Substitutions in a minibinder against flavodoxin

The target is a flavodoxin from Bacteroidota.

Target sequence: MDTAIIYATKHGCTEKCSQTLANELPANTQLFNLETSDIINIDNYEVIILGGSIHAGMVNKTLKKYIEKNLALLSDKKIGLFLCCMEENDKAIEQFNNAFPEKLRNRATAKGFFGGEFNFEKMNFIEKAIIKKIAHIEDSMSKINYQNIKTFATEMIK

Starting binder: SHFNLGLFSDQELEDLFFGITQEIIEVYGASLDQALKDLRDAMDYFGDDDALTEKAVARVKRANQ

Predicted structure:
Amino acid sequence: MDTAIIYATKHGCTEKCSQTLANELPANTQLFNLETSDIINIDNYEVIILGGSIHAGMVNKTLKKYIEKNLALLSDKKIGLFLCCMEENDKAIEQFNNAFPEKLRNRATAKGFFGGEFNFEKMNFIEKAIIKKIAHIEDSMSKINYQNIKTFATEMIK
Amino acid sequence: SHFNLGLFSDQELEDLFFGITQEIIEVYGASLDQALKDLRDAMDYFGDDDALTEKAVARVKRANQ
Repeated sequence: MDTAIIYATKHGCTEKCSQTLANELPANTQLFNLETSDIINIDNYEVIILGGSIHAGMVNKTLKKYIEKNLALLSDKKIGLFLCCMEENDKAIEQFNNAFPEKLRNRATAKGFFGGEFNFEKMNFIEKAIIKKIAHIEDSMSKINYQNIKTFATEMIK
Repeated sequence: SHFNLGLFSDQELEDLFFGITQEIIEVYGASLDQALKDLRDAMDYFGDDDALTEKAVARVKRANQ
């Protein structure tokens, strides 16, 4: 009963990454989507992994608000932090630093970049049109980095 | 990176969301209520704050009175 993965997603990439991560962790790992889940009792878990996606330069608002509200309780936990984003290198690091407060980033056991994905089948017309116009993408795509997920899981278990 | 909307100003984003929303009303025949719901969902997905979203919504409402 020791690990919770707490994530926020509307279209499933971060959920897919969270499920993949859970498969690399102990079998009793619990998954909570902040967009749909009931109240999470943080005290039940020794390890908390927090994950979100970047859209328009910002992490999911629901995840950010959750972290701000619960920062004191999270401060005593073994912490993992991950981001699903399409950016790489310095830009990904900048997005990570903007997404998670310094108090958590400085003490996190693992920090990870799991890549991203656009699944047009789950998007409304406006969402698709924005992505096609700005990202110049005509079809669904996935750049999920499964090796980074495995590496992150290894660091969390140590 | 083609996926980072943070390269656009707030005005550029408002213009973009407005234009696409008008297209689904004018070309694809969406109702105003459905178009506004889709606009709000899209701006929330891309992480925009409530102020920019309400500006875009108000602009679409004015254009379709």

Nothing here comes from an experiment: the structures and outcomes are all computed predictions.

The first variant is G47N. The binder's Gly47, in the loop after helix 2, only grazes target Met58. The prediction is essentially unchanged, and the starting design remains the reference, the best design so far. Asn47 makes only faint contact with target Met58 and Lys61, probably too little to matter.

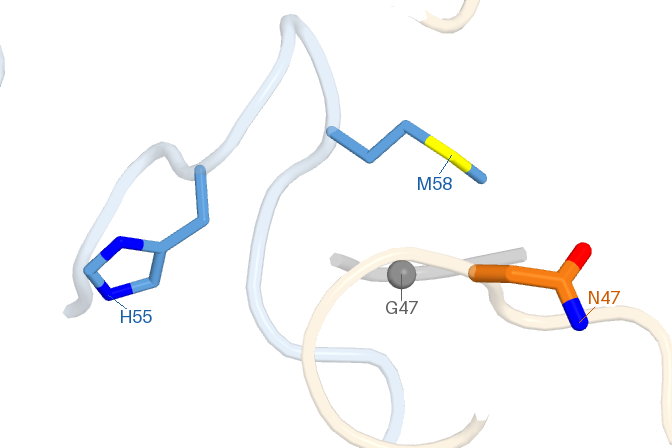
G47N near target His55 and Met58, with the old residue in gray, the new side chain in orange and target residues in blue. Throughout, dashed lines are the polar contacts of just the one model drawn; some don't hold up in repeat predictions, and the text doesn't count them.

Next is H2Y+G47N+D48A, all in binder loops. His2 rests on target Ala135, Gly47 grazes Met58, and the backbone of Asp48 hydrogen-bonds to target Lys61. The result is a predicted gain, and all three substitutions enter the reference. Asn47 now hydrogen-bonds to the target backbone at His55, Met58 and Val59 and leans on Lys61. Ala48 keeps the backbone bond, while Tyr2 has no stable partner. An amide suits a loop with exposed backbone groups, but G47N alone was neutral, so any benefit from it seems to depend on the accompanying changes.

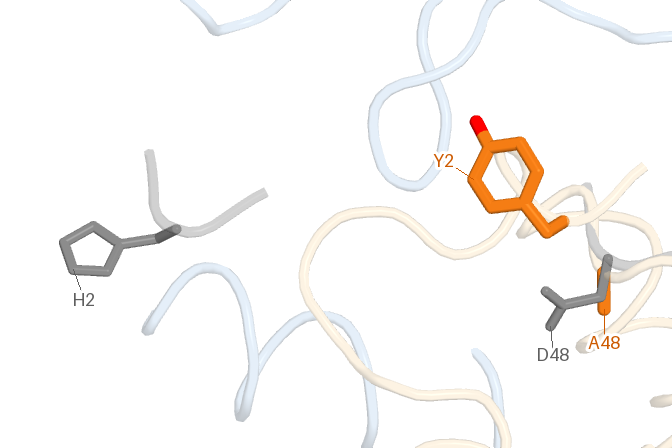
H2Y and D48A, with the old binder overlaid on the new pose and no target residue near enough to draw.

In G6L+A42R+A48V, binder Gly6 starts out skimming target Ala56, Ala42 in helix 2 sits against target Ile126 and Glu127, and Ala48 has its backbone bond to Lys61. A large predicted loss follows. The binder can no longer be placed reliably, so there are no new contacts to read. Arginine may be too bulky for the space alanine fills, though either other substitution could be responsible.

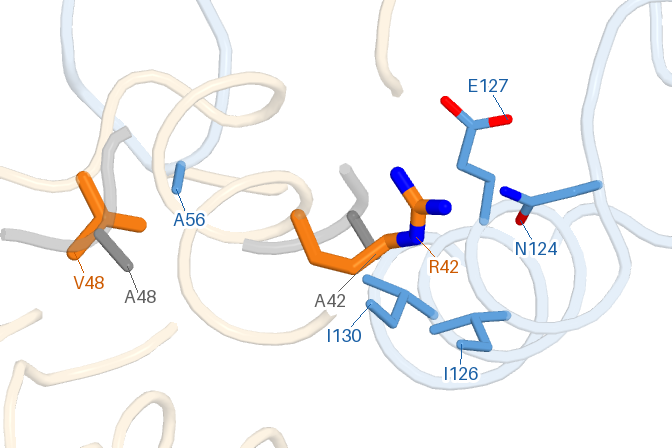
A42R and A48V with target Ala56, Asn124, Ile126, Glu127 and Ile130.

N4D changes a residue in the binder's N-terminal loop that lightly touches target Ala56. It gives a predicted gain and is carried into the reference. Asp4 itself only brushes target Ala56 and Gly57, but its neighbors engage: Tyr2 meets target Phe118, Phe3 reaches Ile130, and Leu5 forms a backbone-to-backbone hydrogen bond with Ala56. Binder Leu16 gives up target Lys133. The benefit is probably indirect, with aspartate favoring a loop shape that fits the target more closely.

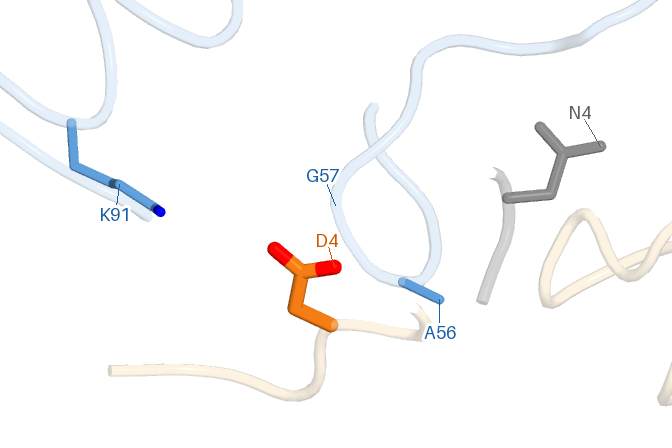
N4D with target Ala56, Gly57 and Lys91, the old binder overlaid on the new pose.

I24Y replaces a helix 1 residue lying against target Phe125 and Ile126. There is no clear predicted gain or loss, so Ile24 stays. Tyrosine touches the same residues, which suggests that this site has room for a ring but nothing extra to offer it.

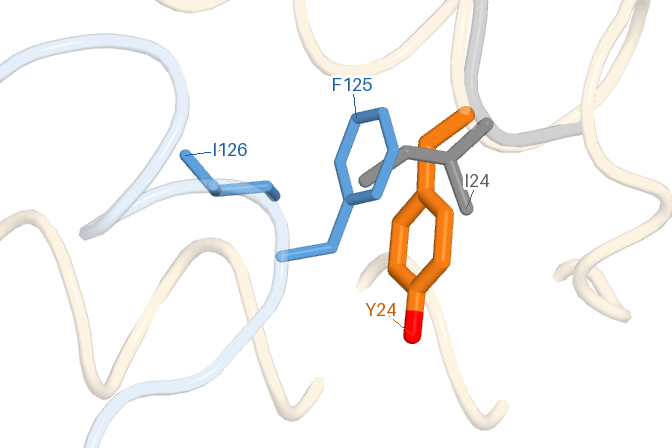
I24Y beside target Phe125 and Ile126.

F17Q+D44E+F46Y spans two binder helices. Phe17 contacts target Ile130, Asp44 forms a salt bridge with target Lys10, and Phe46 nestles among target Ala56, Glu127, Ile130 and Ile131. The predicted loss is large. Gln17 has no lasting contact, whereas Glu44 keeps the salt bridge and Tyr46 keeps its neighbors, adding a hydrogen bond to the Glu127 backbone. The bond between binder Leu5 and target Ala56 disappears. Less hydrophobic cover on Ile130 and a hydroxyl in a greasy site are both plausible costs, and this variant cannot separate them.

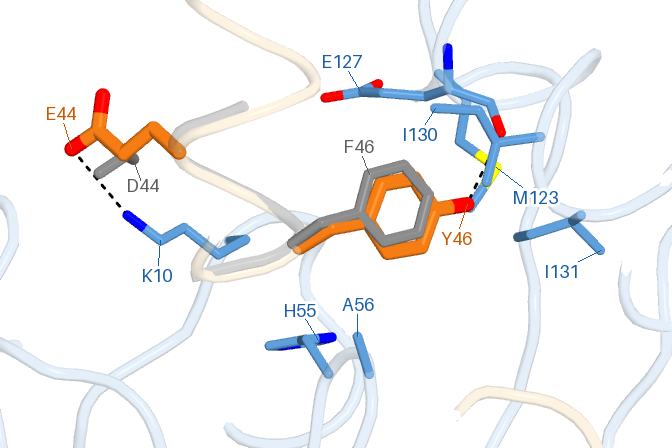
F46Y and D44E with target Lys10, His55, Ala56, Met123, Glu127, Ile130 and Ile131.

With F17Y+I20Y+Y45T, the binder residues replaced are Phe17, on target Ile130; Ile20, on Ile126, Ala129 and Ile130; and Tyr45, which spans target Lys10, His11, His55, Glu127 and Ile131. This produces a large predicted loss. Both new tyrosines keep and extend the old contacts. Thr45 hydrogen-bonds to Glu127 and touches His11, but no longer reaches Lys10, His55 or Ile131, and the Leu5 backbone bond is lost. The missing ring at position 45 is the likeliest cause, since a short side chain cannot bridge such a wide patch.

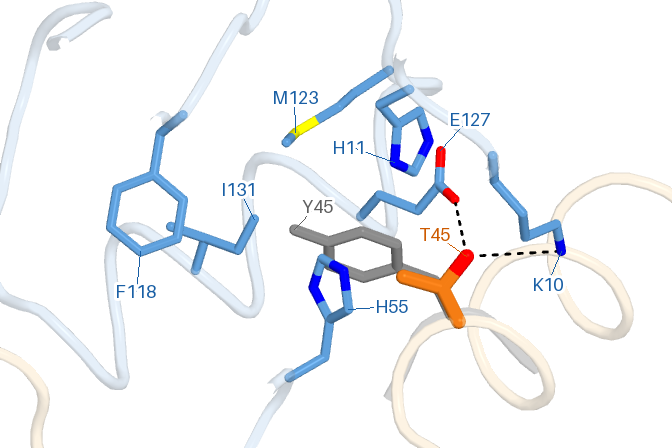
Y45T among target residues including Lys10, His11, His55, Glu127 and Ile131.

D4L+F8L+F46W alters binder Asp4, loosely beside target Ala56 and Gly57; Phe8, on target Ile134; and Phe46, between Ala56 and the target helix carrying Ile130. It comes out as a predicted loss. Leu4 only grazes Ile134, and Leu8 makes no consistent contact. Trp46 stays in the site, trading target Glu127 for His55. Binder Tyr2 loses its backbone bond to target Glu87, and Phe3 leaves Ala56 and Ile130, so a disturbed N-terminal loop may matter as much as the larger ring.

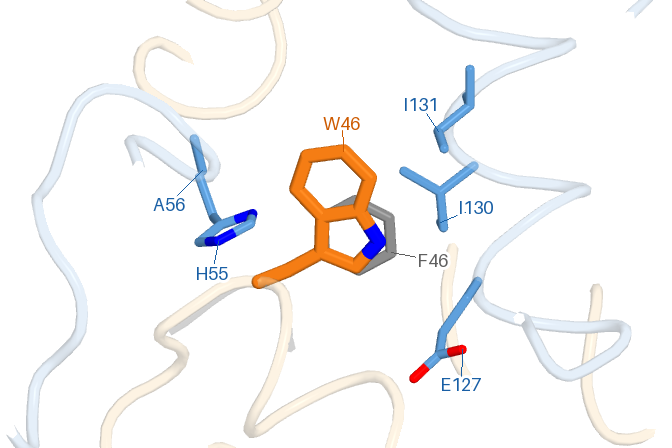
F46W with target His55, Ala56, Glu127, Ile130 and Ile131.

A35K lengthens a helix 2 residue that just reaches target Ile126. The prediction stays level, and the reference keeps alanine. Lys35 is equally marginal, probably because it can point toward solvent. Binder Ile20 shifts from target Ile126 toward Lys133 and Ile134 without evident net effect.

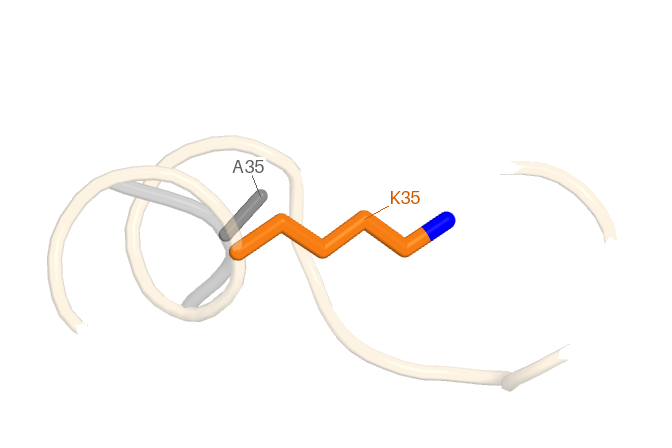
A35K, with no target residue close enough to show.

In Y2L+D4K+Y45V, the outgoing Tyr2 lies against target Met86, Glu87, Phe118 and Ile137, with its backbone bonded to Glu87. Asp4 brushes target Ala56 and Gly57, and Tyr45 covers the patch around target His11 and His55. The variant shows a large predicted loss. Leu2 merely skims Phe118, Lys4 skims Ile134, and Val45 keeps Lys10, His11 and Glu127 but drops His55 and Ile131. The Leu5 backbone bond also goes. Smaller aliphatic side chains apparently cannot cover what the rings did, although the charge reversal at position 4 may contribute.

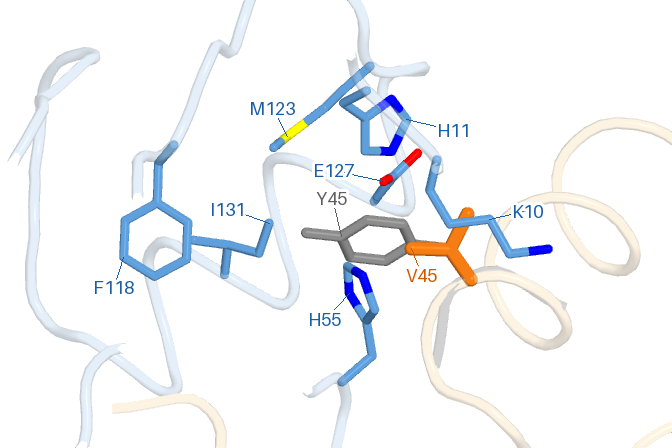
Y45V among target residues including Lys10, His11, His55, Glu127 and Ile131.

F3Y+F17K+D44S changes binder Phe3, which contacts target Ala56, Ile130 and Ile134, along with Phe17 on Ile130 and Asp44, the partner of target Lys10. A predicted loss results. Tyr3 moves to target Phe118, Ile131 and Ile134, Lys17 still lies on Ile130, and Ser44 replaces the salt bridge with a hydrogen bond. Binder Ile20 loses Ile130, and the Leu5 backbone bond breaks. Added polarity near the hydrophobic helix and the missing charge pair could each play a part.

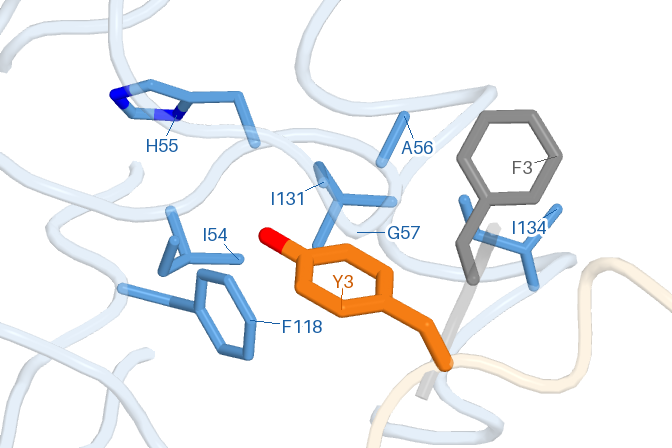
F3Y with target residues including Ala56, Phe118, Ile131 and Ile134.

D38E extends a helix 2 residue that touches target Asn124 and Ile126 and bonds to Asn124 through its backbone. The predicted effect is about neutral, so Asp38 is retained. Glu38 preserves these contacts and adds a hydrogen bond to the backbone of target Phe125. Ordering a longer side chain and stripping its water may cancel what that bond provides.

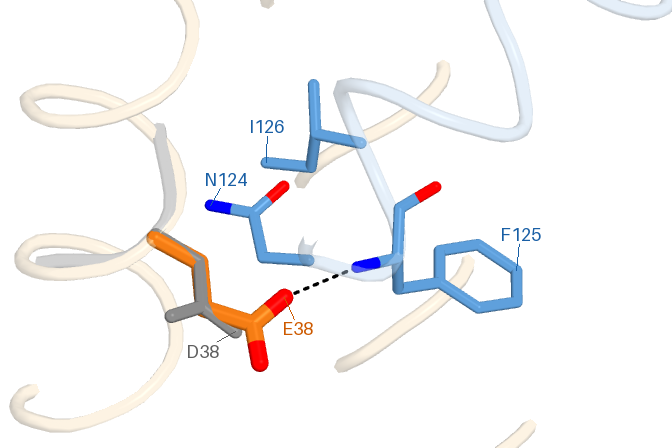
D38E next to target Asn124, Phe125 and Ile126.

F46S acts alone on the binder ring that sits among target Ala56, Glu127, Ile130 and Ile131. It causes a large predicted loss. Ser46 has only glancing contact with target His55 and Ala56. The N-terminal loop loosens too: Tyr2 leaves target Ile137, Phe3 leaves Ile134, and Leu5 loses its backbone bond. As a single substitution, this is good evidence that Phe46 is an anchor, probably because it fills a hydrophobic space that serine leaves empty.

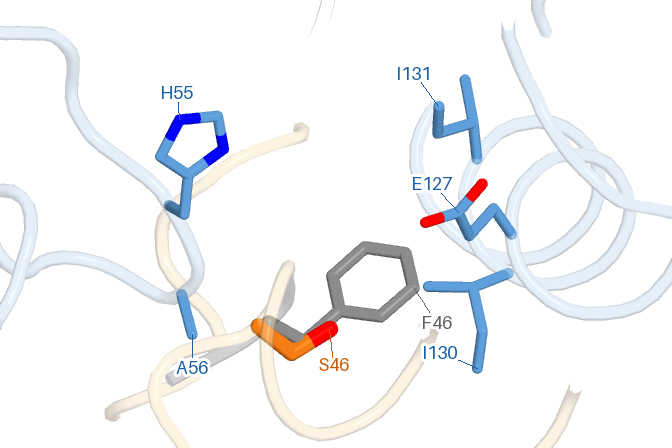
F46S with target His55, Ala56, Glu127, Ile130 and Ile131.

Y2P+F46Y+D49E involves binder Tyr2, on the patch around target Met86 and Phe118; Phe46, in the site just described; and Asp49, a loop residue faintly touching target Lys61. Together they give a predicted loss. Pro2 contacts only target Ala135, and Glu49 has no steady partner. Tyr46 again bonds to the Glu127 backbone but here loses Ile131, and the Leu5 backbone bond is absent. Removing the Tyr2 ring is a plausible cost. Both variants containing F46Y fall below the reference, though neither isolates it.

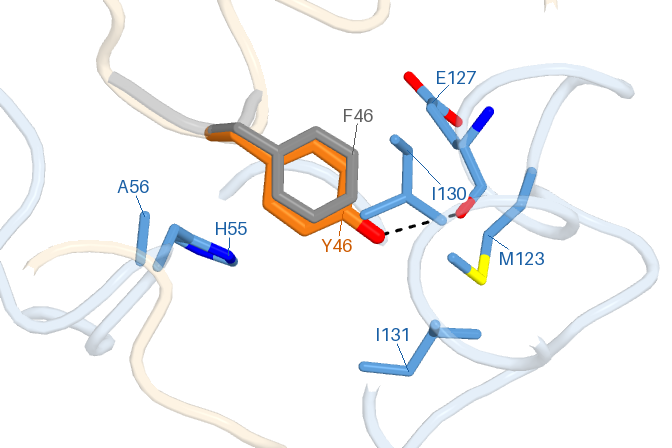
F46Y with target His55, Ala56, Met123, Glu127, Ile130 and Ile131.

F3K swaps the binder ring resting on target Ala56, Ile130 and Ile134 for lysine. The outcome is a predicted loss. Lys3 turns toward target Met86 and Phe118, and the backbone bonds from binder Tyr2 and Leu5 both vanish. A new salt bridge between binder Asp4 and target Lys91 does not make up the difference. Phe3 likely holds the loop against the isoleucines, positioning the neighboring backbone for hydrogen bonding.

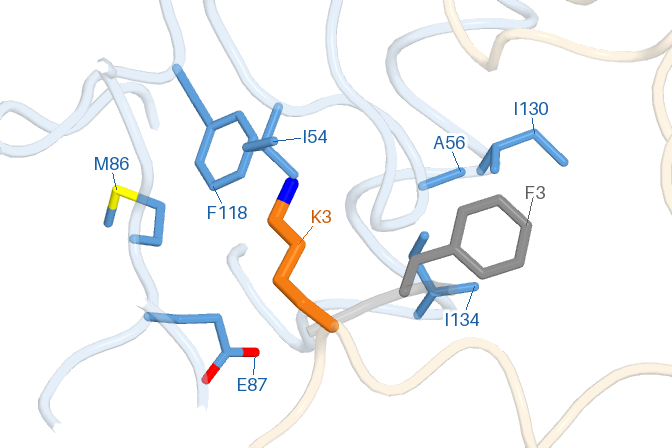
F3K with target residues including Ala56, Met86, Phe118, Ile130 and Ile134.

I20M+Y45G+F46S replaces binder Ile20, on target Ile126, Ala129 and Ile130, and the adjacent rings Tyr45 and Phe46, which share target Glu127 and Ile131. The prediction is a large loss. Met20 keeps the old contacts and adds target Lys133, but Gly45 hardly reaches target His55, and Ser46 only skims Ala56 and Ile130. Binder Tyr2 also loses much of its hold. F46S was already very costly alone, so removing both rings probably explains the result, leaving the effect of methionine unknown.

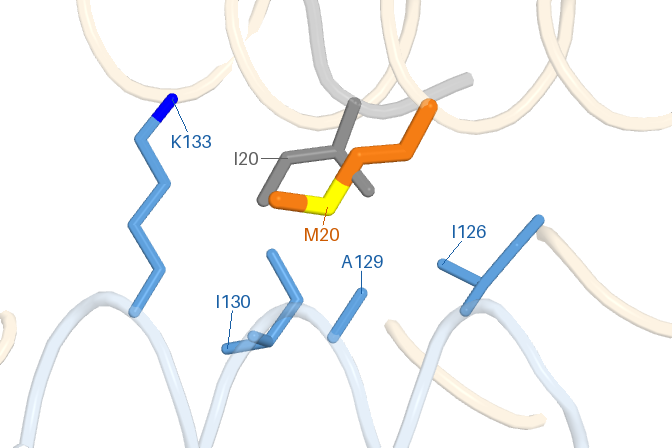
I20M with target Ile126, Ala129, Ile130 and Lys133.

The best design overall is H2Y+N4D+G47N+D48A, a large predicted gain over the start, with a confidently modelled interface.

Final binder: SYFDLGLFSDQELEDLFFGITQEIIEVYGASLDQALKDLRDAMDYFNADDALTEKAVARVKRANQ

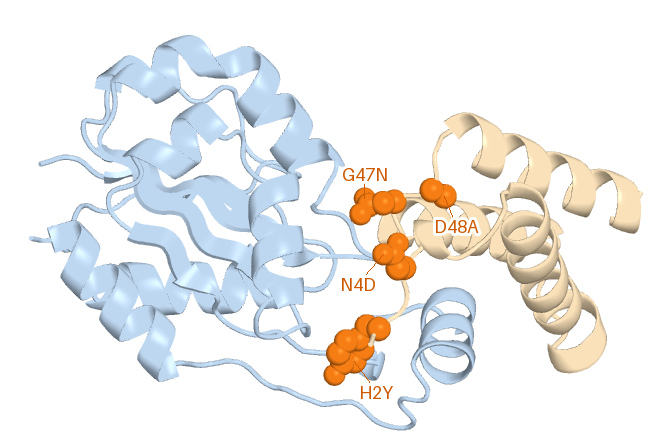
The final complex, with the target pale blue, the binder pale orange and the side chains that differ from the start as orange spheres.

The predictions favor a binder that covers the target's hydrophobic helix, from Phe125 to Ile134, and pairs with the backbone of the loop from His55 to Met58. Phenylalanine at binder position 46 is the best-supported anchor, and phenylalanine at 3 also has support from a single substitution. Tyrosines at 45 and 2 appear to supply the breadth their patches need, though they were only replaced in combinations. Binder Phe8, Phe17, Ile20 and Ile24 complete the nonpolar cover, with tyrosine tolerated at 24.

Around that core, the predictions favor aspartate at binder position 4, asparagine at 47 in the company of Ala48 and Tyr2, and possibly an acid at 44 facing target Lys10. The backbone bond from binder Leu5 to target Ala56 is a useful sign of a well-seated loop, since it disappears in many of the variants with predicted losses. The changes to avoid are shrinking the aromatic anchors, placing charged or small polar side chains against the target's isoleucines and, more tentatively, crowding binder positions 6, 42 and 48. Extra polar contacts at the rim bring little predicted benefit and do not make up for lost hydrophobic packing.